# Minibinder variants against a DUF2541 family protein

The target is a DUF2541 family protein from Alphaproteobacteria.

Target sequence: MVPKSLVPAFLGFALGVAATAPAAAQQVDFLGSRMVADLSETDVIQADGAERYTAVRLCVAQRAVHFRDLDVFFANGGHQDSIVRLEIPAGDCTRWIDLRGGARNIDRIVMRYDTLVNMGVQAEVSAYGRR

Starting minibinder: DFLDRNYRRQRRRARRHFSDAELRLLDRAFRKMKRELRRAYGPDPSLEQQIVFFRNFHRDHMNPSNPGAKEKLRAYLQ

Backbone model:
């Protein structure tokens, strides 16, 4: 898991050095998943909206997926587009994508793909939120 | 705890598609999956190991977009 937290050192040691926060155990939630249908260009992962997240990540299993973009819809009606034009191999994930405005409640994630043609095992896309 | 927290969250959503009896089967299956994870990686699996096991468990037994999920659930518990 890729940690991102930094905590500065406090006055007790009087060293004046910016402390790198240890890689804290991240609070990561599973938001949902979709099996990608042949020729599907768009899928939606519905989240429950109950928790706030600072970032999201998509992971791919079974077959590679070529994403065009993803759009995170927030519970308050706003949304955030990210242009992600890259292939994610099976077994890999996108980087953590920070959400604008701090910790946000997520309604749904809309994923858009380049056209897929497959004759077998479907790709699985799963979404995770970092608290 | 990633596993228990996210199982509770997904179990709540599963109530829309699973009877009470089927939810009890899911509870048994979840406990079995945790035992398998512990056998594979010991008492303190990494977050990544937990994610892979939970993702597969959800896909196979809980995900409403998997049409065979209930059949696979029953087979898993045999």
């Amino acid at each position: 898991m890729v940690p991102k937290s930094l905590v500065p050192a406090f006055l007790g040691f009087a060293l004046g050095v910016a402390a790198t926060a240890p890689a804290a155990a991240q609070q990561v939630d599973f938001l949902g998943s979709r099996m990608v249908a042949d020729l599907s260009e768009t899928d939606v992962i519905q989240a429950d909206g109950a928790e706030r997240y600072t970032a999201v990540r998509l992971c791919v299993a079974q077959r590679a997926v070529h994403f065009r973009d993803l759009d995170v819809f927030f519970a308050n009606g706003g949304h955030q587009d990210s242009i992600v034009r890259l292939e994610i191999p099976a077994g890999d994930c996108t980087r953590w994508i920070d959400l604008r405005g701090g910790a946000r409640n997520i309604d749904r994630i809309v994923m858009r793909y380049d056209t897929l043609v497959n004759m077998g095992v479907q790709a699985e896309v799963s979404a995770y939120g970092r608290r | 705890d990633f596993l228990d927290r996210n199982y509770r969250r997904q179990r709540r959503r599963a109530r829309r598609h699973f009877s009470d009896a089927e939810l009890r089967l899911l509870d048994r299956a979840f406990r079995k999956m945790k035992r398998e994870l512990r056998r594979a990686y010991g008492p303190d699996p990494s977050l990544e190991q937990q994610i892979v096991f939970f993702r597969n468990f959800h896909r196979d037994h809980m995900n409403p977009s998997n049409p065979g999920a209930k059949e696979k659930l029953r087979a898993y518990l045999q």

All structures and changes in binding described here are predicted, not measured.

## Tyrosine 41 to leucine

The predicted effect of this replacement on target engagement is negligible. Position 41, in the binder's second helix, makes no stable target contact with either side chain. The starting design remains the baseline.

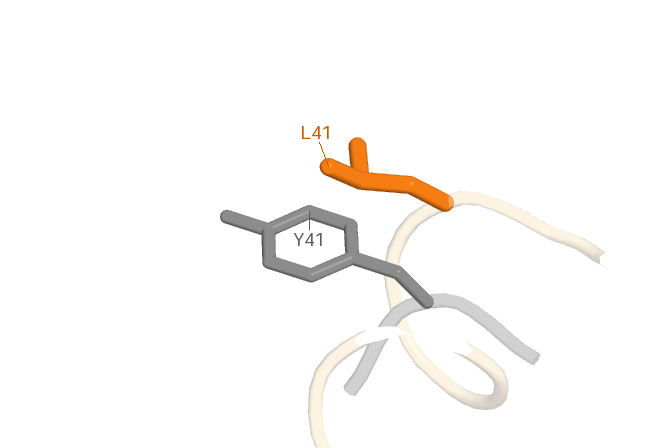
Tyrosine 41 to leucine, with the old side chain gray and the new one orange; target residues, blue in close-ups, are too distant to appear. In every panel, a dashed line is a polar contact in that particular model; a bond that most other predictions lack is treated as absent in the text.

## Arginine 5 to tyrosine, asparagine 6 to methionine

Judged against the baseline, this pair confers greatly diminished predicted binding. In the binder's first helix, Arg5 forms salt bridges with target Asp29 and Glu51, while Asn6 hydrogen-bonds to the backbone of target Phe30. The replacements remove that charge and that amide, and the variant cannot be placed reliably. Either loss could be responsible.

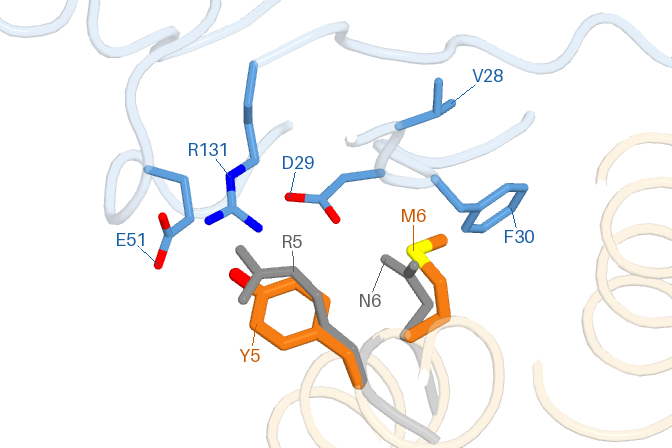
Arginine 5 to tyrosine and asparagine 6 to methionine, overlaid on the earlier pose near target Asp29, Phe30 and Glu51.

## Tyrosine 7 to phenylalanine, arginine 39 to alanine

This variant beats the baseline on predicted affinity. Neither position, in the first and second helices respectively, holds a target contact before or after. Elsewhere, binder Arg12 gains a salt bridge with target Asp48, and binder Asn63 a hydrogen bond to the backbone of target Ser33. The benefit seems indirect and cannot be assigned to either replacement. Both enter the baseline.

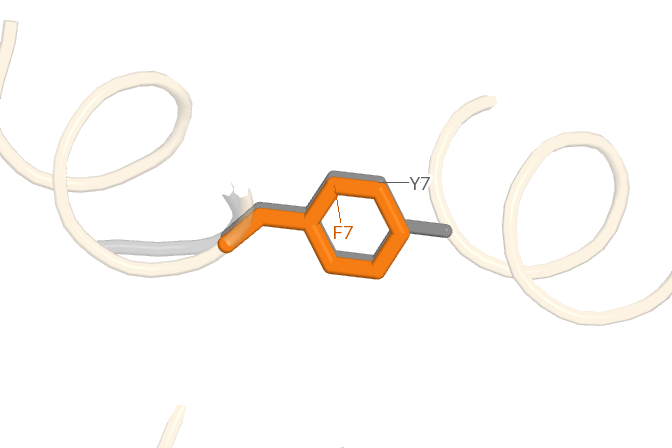
Tyrosine 7 to phenylalanine, with no target residue close enough to draw.

## Arginine 5 to glutamine, arginine 9 to leucine

Predicted affinity falls sharply. Binder Arg9, one turn beyond Arg5, forms a salt bridge with target Asp48 and hydrogen-bonds to target Tyr53 and the Phe30 backbone. No dependable pose emerges without these arginines, plausibly because neutral side chains leave the target's acidic patch unpaired.

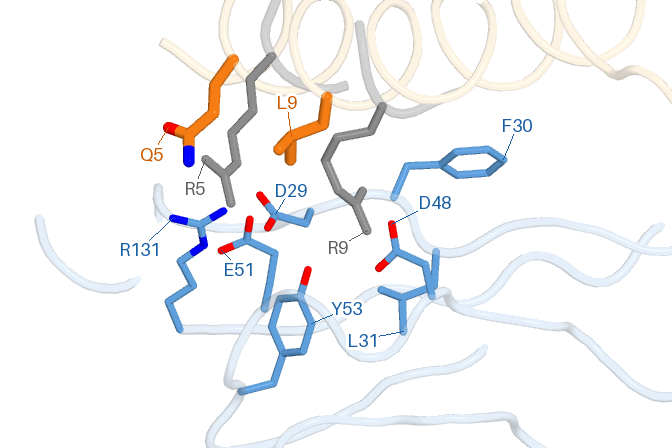
Arginine 5 to glutamine and arginine 9 to leucine, near target Asp29, Asp48, Glu51 and Tyr53.

## Phenylalanine 2 to tryptophan

This replacement reduces predicted target engagement relative to the baseline. Binder Phe2 rests against target Val28 and Asp29. Tryptophan instead hydrogen-bonds to the Val28 backbone and lies against Phe30, but binder Arg5 loses its packing with target Asp29, Glu51 and Arg131. The larger ring may cost its neighbor more than it gains.

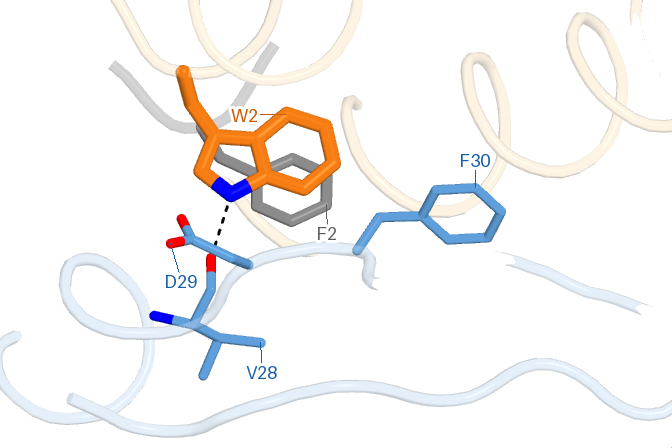
Phenylalanine 2 to tryptophan, beside target Val28, Asp29 and Phe30.

## Serine 46 to aspartate, glutamine 50 to arginine

These replacements are predicted to confer much weaker binding than the baseline. Loop position 46 stays off the target, while position 50, in the third helix, goes from no stable contact to grazing target Ala25. Binder Glu48 gains a salt bridge with target Arg57, but binder Arg5, Arg9 and Arg12 lose contacts with target Glu51, Phe30 and Asp48, respectively. The new charges may shift the binder at the first helix's expense.

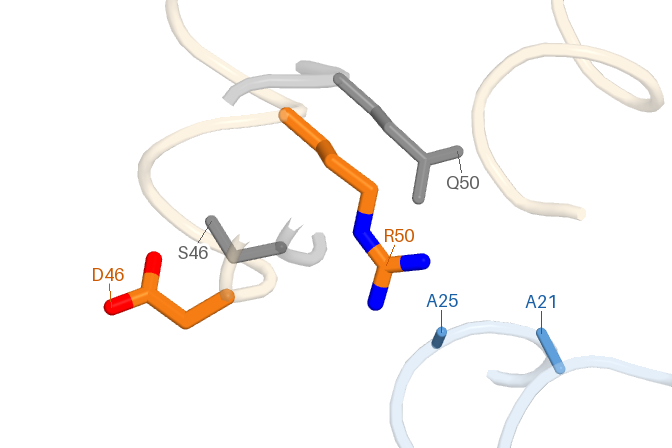
Serine 46 to aspartate and glutamine 50 to arginine, near target Ala21 and Ala25.

## Arginine 59 to tyrosine

Against the baseline, this variant loses heavily on predicted affinity. Binder Arg59, in the third helix, lies against target Met35 and forms a salt bridge with Glu124. Tyrosine keeps only the Met35 contact, and binder Asn63 loses its hydrogen bond to the target Ser33 backbone. A long, cationic side chain seems better suited to reaching the glutamate.

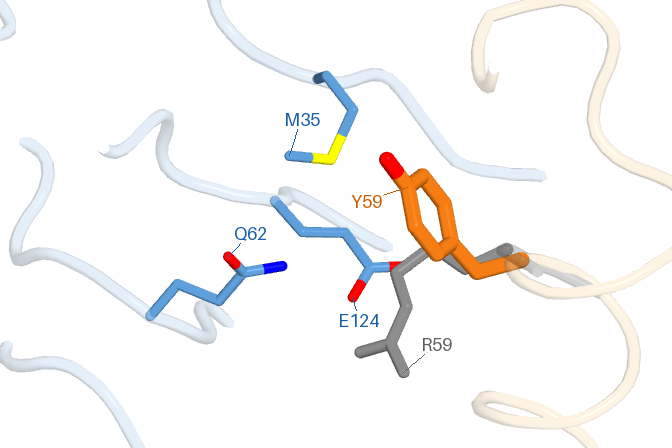
Arginine 59 to tyrosine, near target Met35, Gln62 and Glu124.

## Glutamate 48 to asparagine, asparagine 63 to aspartate

Predicted affinity goes down. Binder position 48 has no lasting target contact either way. Loop residue Asn63 hydrogen-bonds to the side chain and backbone of target Ser33, whereas aspartate, which cannot donate a hydrogen bond, disengages. Binder Arg12 also loses target Asp48, and binder Arg59 loses target Met35. Position 63 is the likelier cause, though it is not isolated.

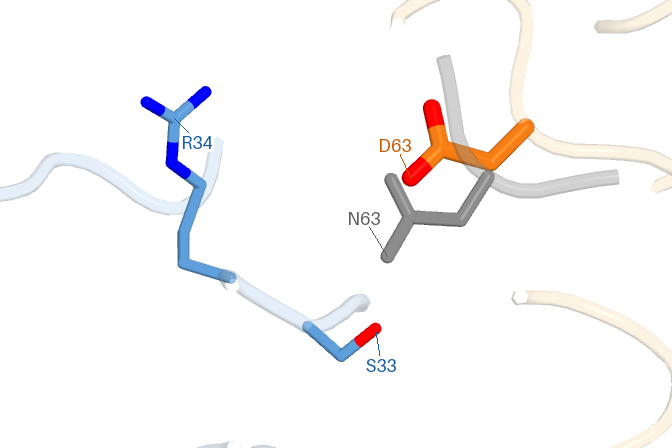
Asparagine 63 to aspartate, beside target Ser33 and Arg34.

## Arginine 5 to valine

Predicted target engagement is far below the baseline. Valine has neither the reach nor the charge to pair with target Asp29 and Glu51, and no reliable pose is found. This lone replacement suggests that Arg5 is an anchor, despite the like charge of target Arg131 nearby.

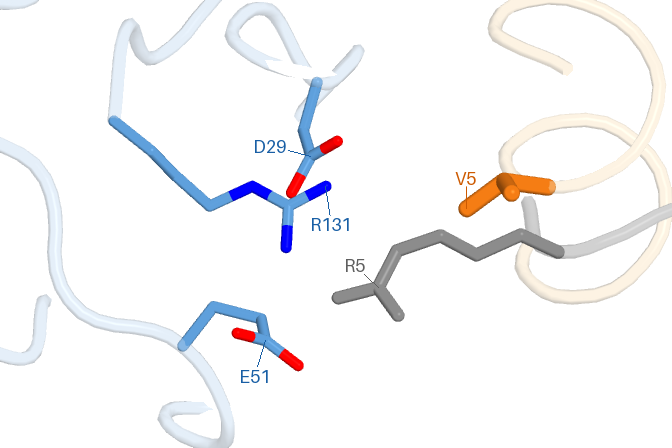
Arginine 5 to valine, near target Asp29, Glu51 and Arg131.

## Arginine 9 to lysine, asparagine 63 to serine

Judged against the baseline, this pair confers far poorer predicted binding. Lysine keeps the salt bridge with target Asp48 but loses the Asp29 packing and the hydrogen bonds to Phe30 and Tyr53. The shorter serine only brushes target Ser33, and binder Arg5 stops packing against target Glu51. Charge alone may not substitute for arginine's branched hydrogen-bonding group, although serine could share the blame.

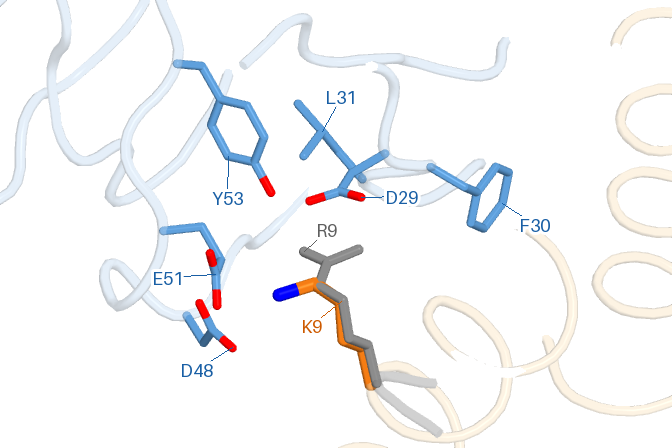
Arginine 9 to lysine, near target Asp29, Phe30, Asp48 and Tyr53.

## Phenylalanine 2 to proline, asparagine 63 to aspartate

This variant trails the baseline by a wide margin on predicted affinity. Proline removes the ring that covers target Val28 and Asp29, and aspartate removes the amide that engages target Ser33. The pose becomes uncertain, perhaps because both ends of the interface loosen together.

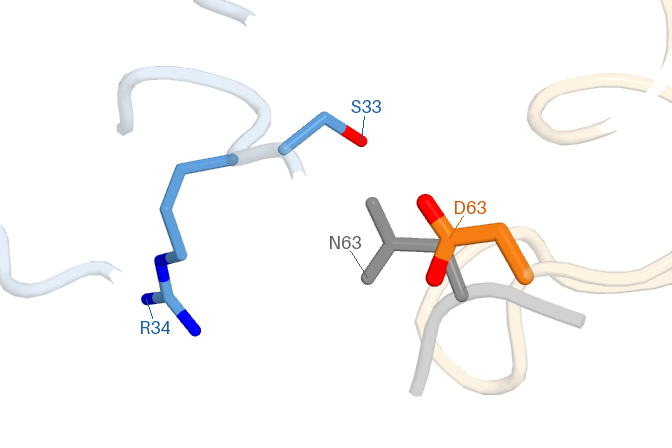
Asparagine 63 to aspartate, with target Ser33 and Arg34.

## Asparagine 6 to tryptophan, glutamine 10 to isoleucine

Predicted affinity drops steeply. Binder Asn6 and Gln10 both lie against target Phe30, with Asn6 bonding to its backbone. The variant has no trustworthy pose, so any explanation is tentative: exposed backbone on this strand may need polar partners more than hydrophobic bulk.

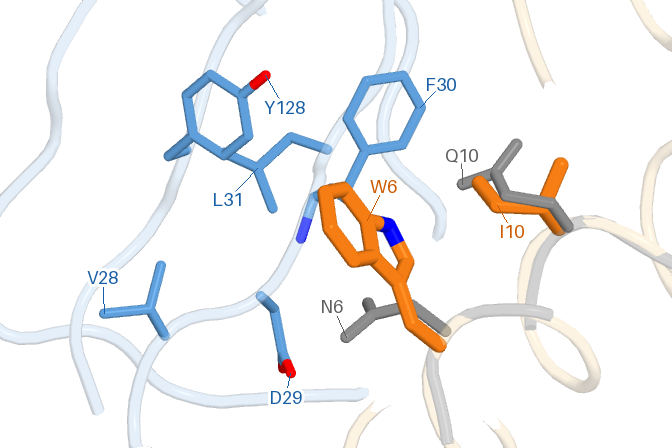
Asparagine 6 to tryptophan and glutamine 10 to isoleucine, overlaid on the earlier pose near target Asp29, Phe30 and Leu31.

## Phenylalanine 2 to leucine, arginine 59 to phenylalanine

Together these replacements greatly reduce predicted target engagement. Leucine offers target Val28 and Asp29 a smaller surface, and phenylalanine cannot form a salt bridge with target Glu124. No convincing pose results. This fits the result for tyrosine at position 59, but leucine's share is unknown.

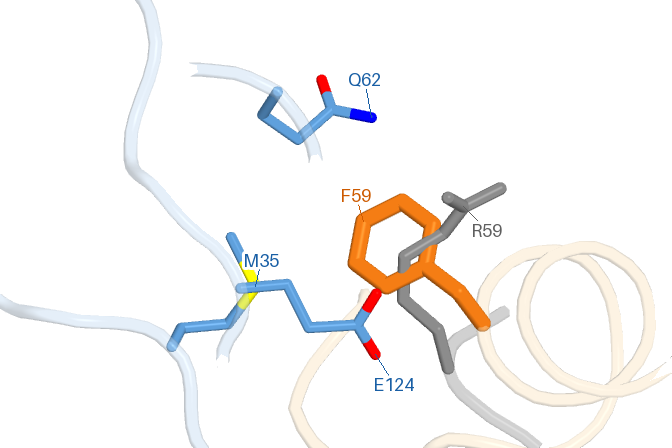
Arginine 59 to phenylalanine, near target Met35, Gln62 and Glu124.

## Arginine 5 to tryptophan

This replacement is expected to confer much weaker binding than the baseline. Tryptophan hydrogen-bonds to target Asp29 and lies against Glu51 and Arg131, but forms no salt bridges. Binder Arg9 takes up a salt bridge with Asp29 while losing its bond to the target Phe30 backbone, and binder Phe2 loses Asp29. Filling the space apparently cannot replace the charge.

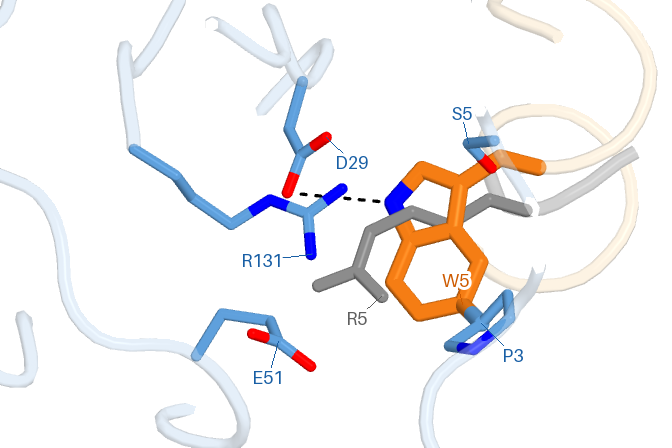
Arginine 5 to tryptophan, near target Asp29, Glu51 and Arg131.

## Phenylalanine 2 to tryptophan, arginine 13 to leucine

Against the baseline, this variant wins on predicted affinity. Trp2 again engages target Val28 and Phe30, at the same cost to binder Arg5. Leu13, in the first helix, trades hydrogen bonds to the target backbone at Leu31 and Gln46 for packing against Gln46, Ala47 and Asp48. Binder Arg9 gains a salt bridge with target Asp29, and binder Gln10 bonds to the Leu31 backbone.

Since Trp2 alone is unfavorable, leucine makes the difference in this pairing, perhaps by letting the helix settle differently. It is untested without Trp2. Both replacements join the baseline.

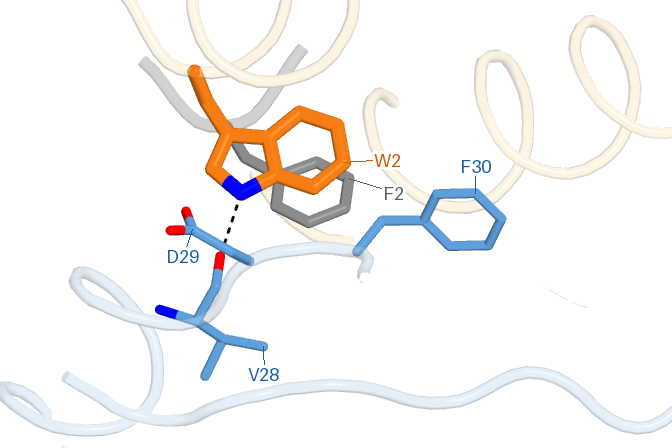
Phenylalanine 2 to tryptophan, with target Val28, Asp29 and Phe30.

## Histidine 58 to tyrosine

Predicted affinity goes up. Binder His58, in the third helix, touches only target Phe30, while tyrosine extends across Gly32 and Ser33 too. Binder Arg9 also regains its hydrogen bond to the Phe30 backbone. Glycine's lack of a side chain probably leaves room for the larger ring, which is carried forward.

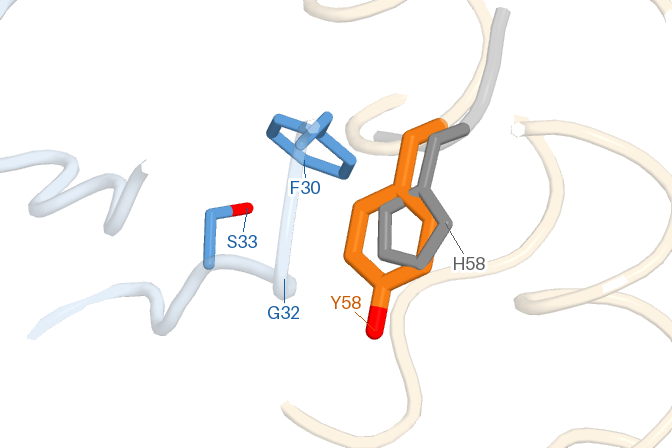
Histidine 58 to tyrosine, beside target Phe30, Gly32 and Ser33.

## The resulting design and what the target favors

The best design carries Trp2, Phe7, Leu13, Ala39 and Tyr58. It has a confidently modelled interface and far better predicted binding than the start.

Final minibinder: DWLDRNFRRQRRLARRHFSDAELRLLDRAFRKMKRELRAAYGPDPSLEQQIVFFRNFYRDHMNPSNPGAKEKLRAYLQ

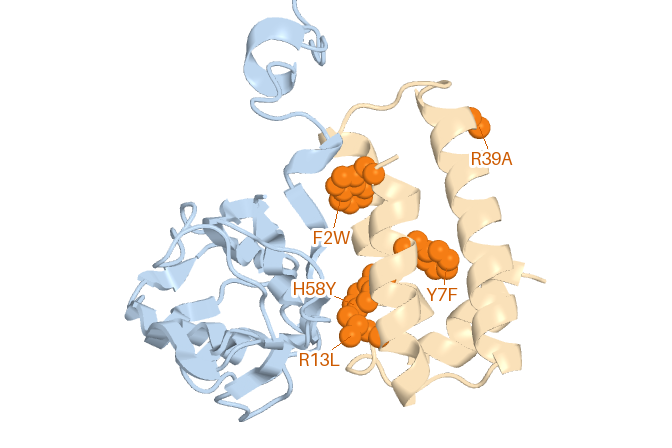
The final complex, with the target pale blue, the binder pale orange and the replaced side chains as orange spheres.

The predictions favor a binder that surrounds the target strand from Val28 to Met35. On the first helix, keep Arg5 and Arg9, both now paired with target Asp29, and Arg12, paired with Asp48. Polar Asn6 and Gln10 satisfy the target backbone at Phe30 and Leu31. Trp2 is favored only alongside Leu13, which covers target Ala47 and Asp48.

On the third helix, aromatic Phe54 and Tyr58 suit target Phe30. Arg59 lies against target Met35 and Glu124, though its salt bridge is absent from the final model. In the following loop, Asn63 supplies an amide for target Ser33.

The predictions most clearly discourage neutral side chains at position 5 and aromatic rings at 59. Paired replacements also argue against losing Arg9 or Asn63, making positions 6 and 10 hydrophobic, and adding charges at 46 and 50 together.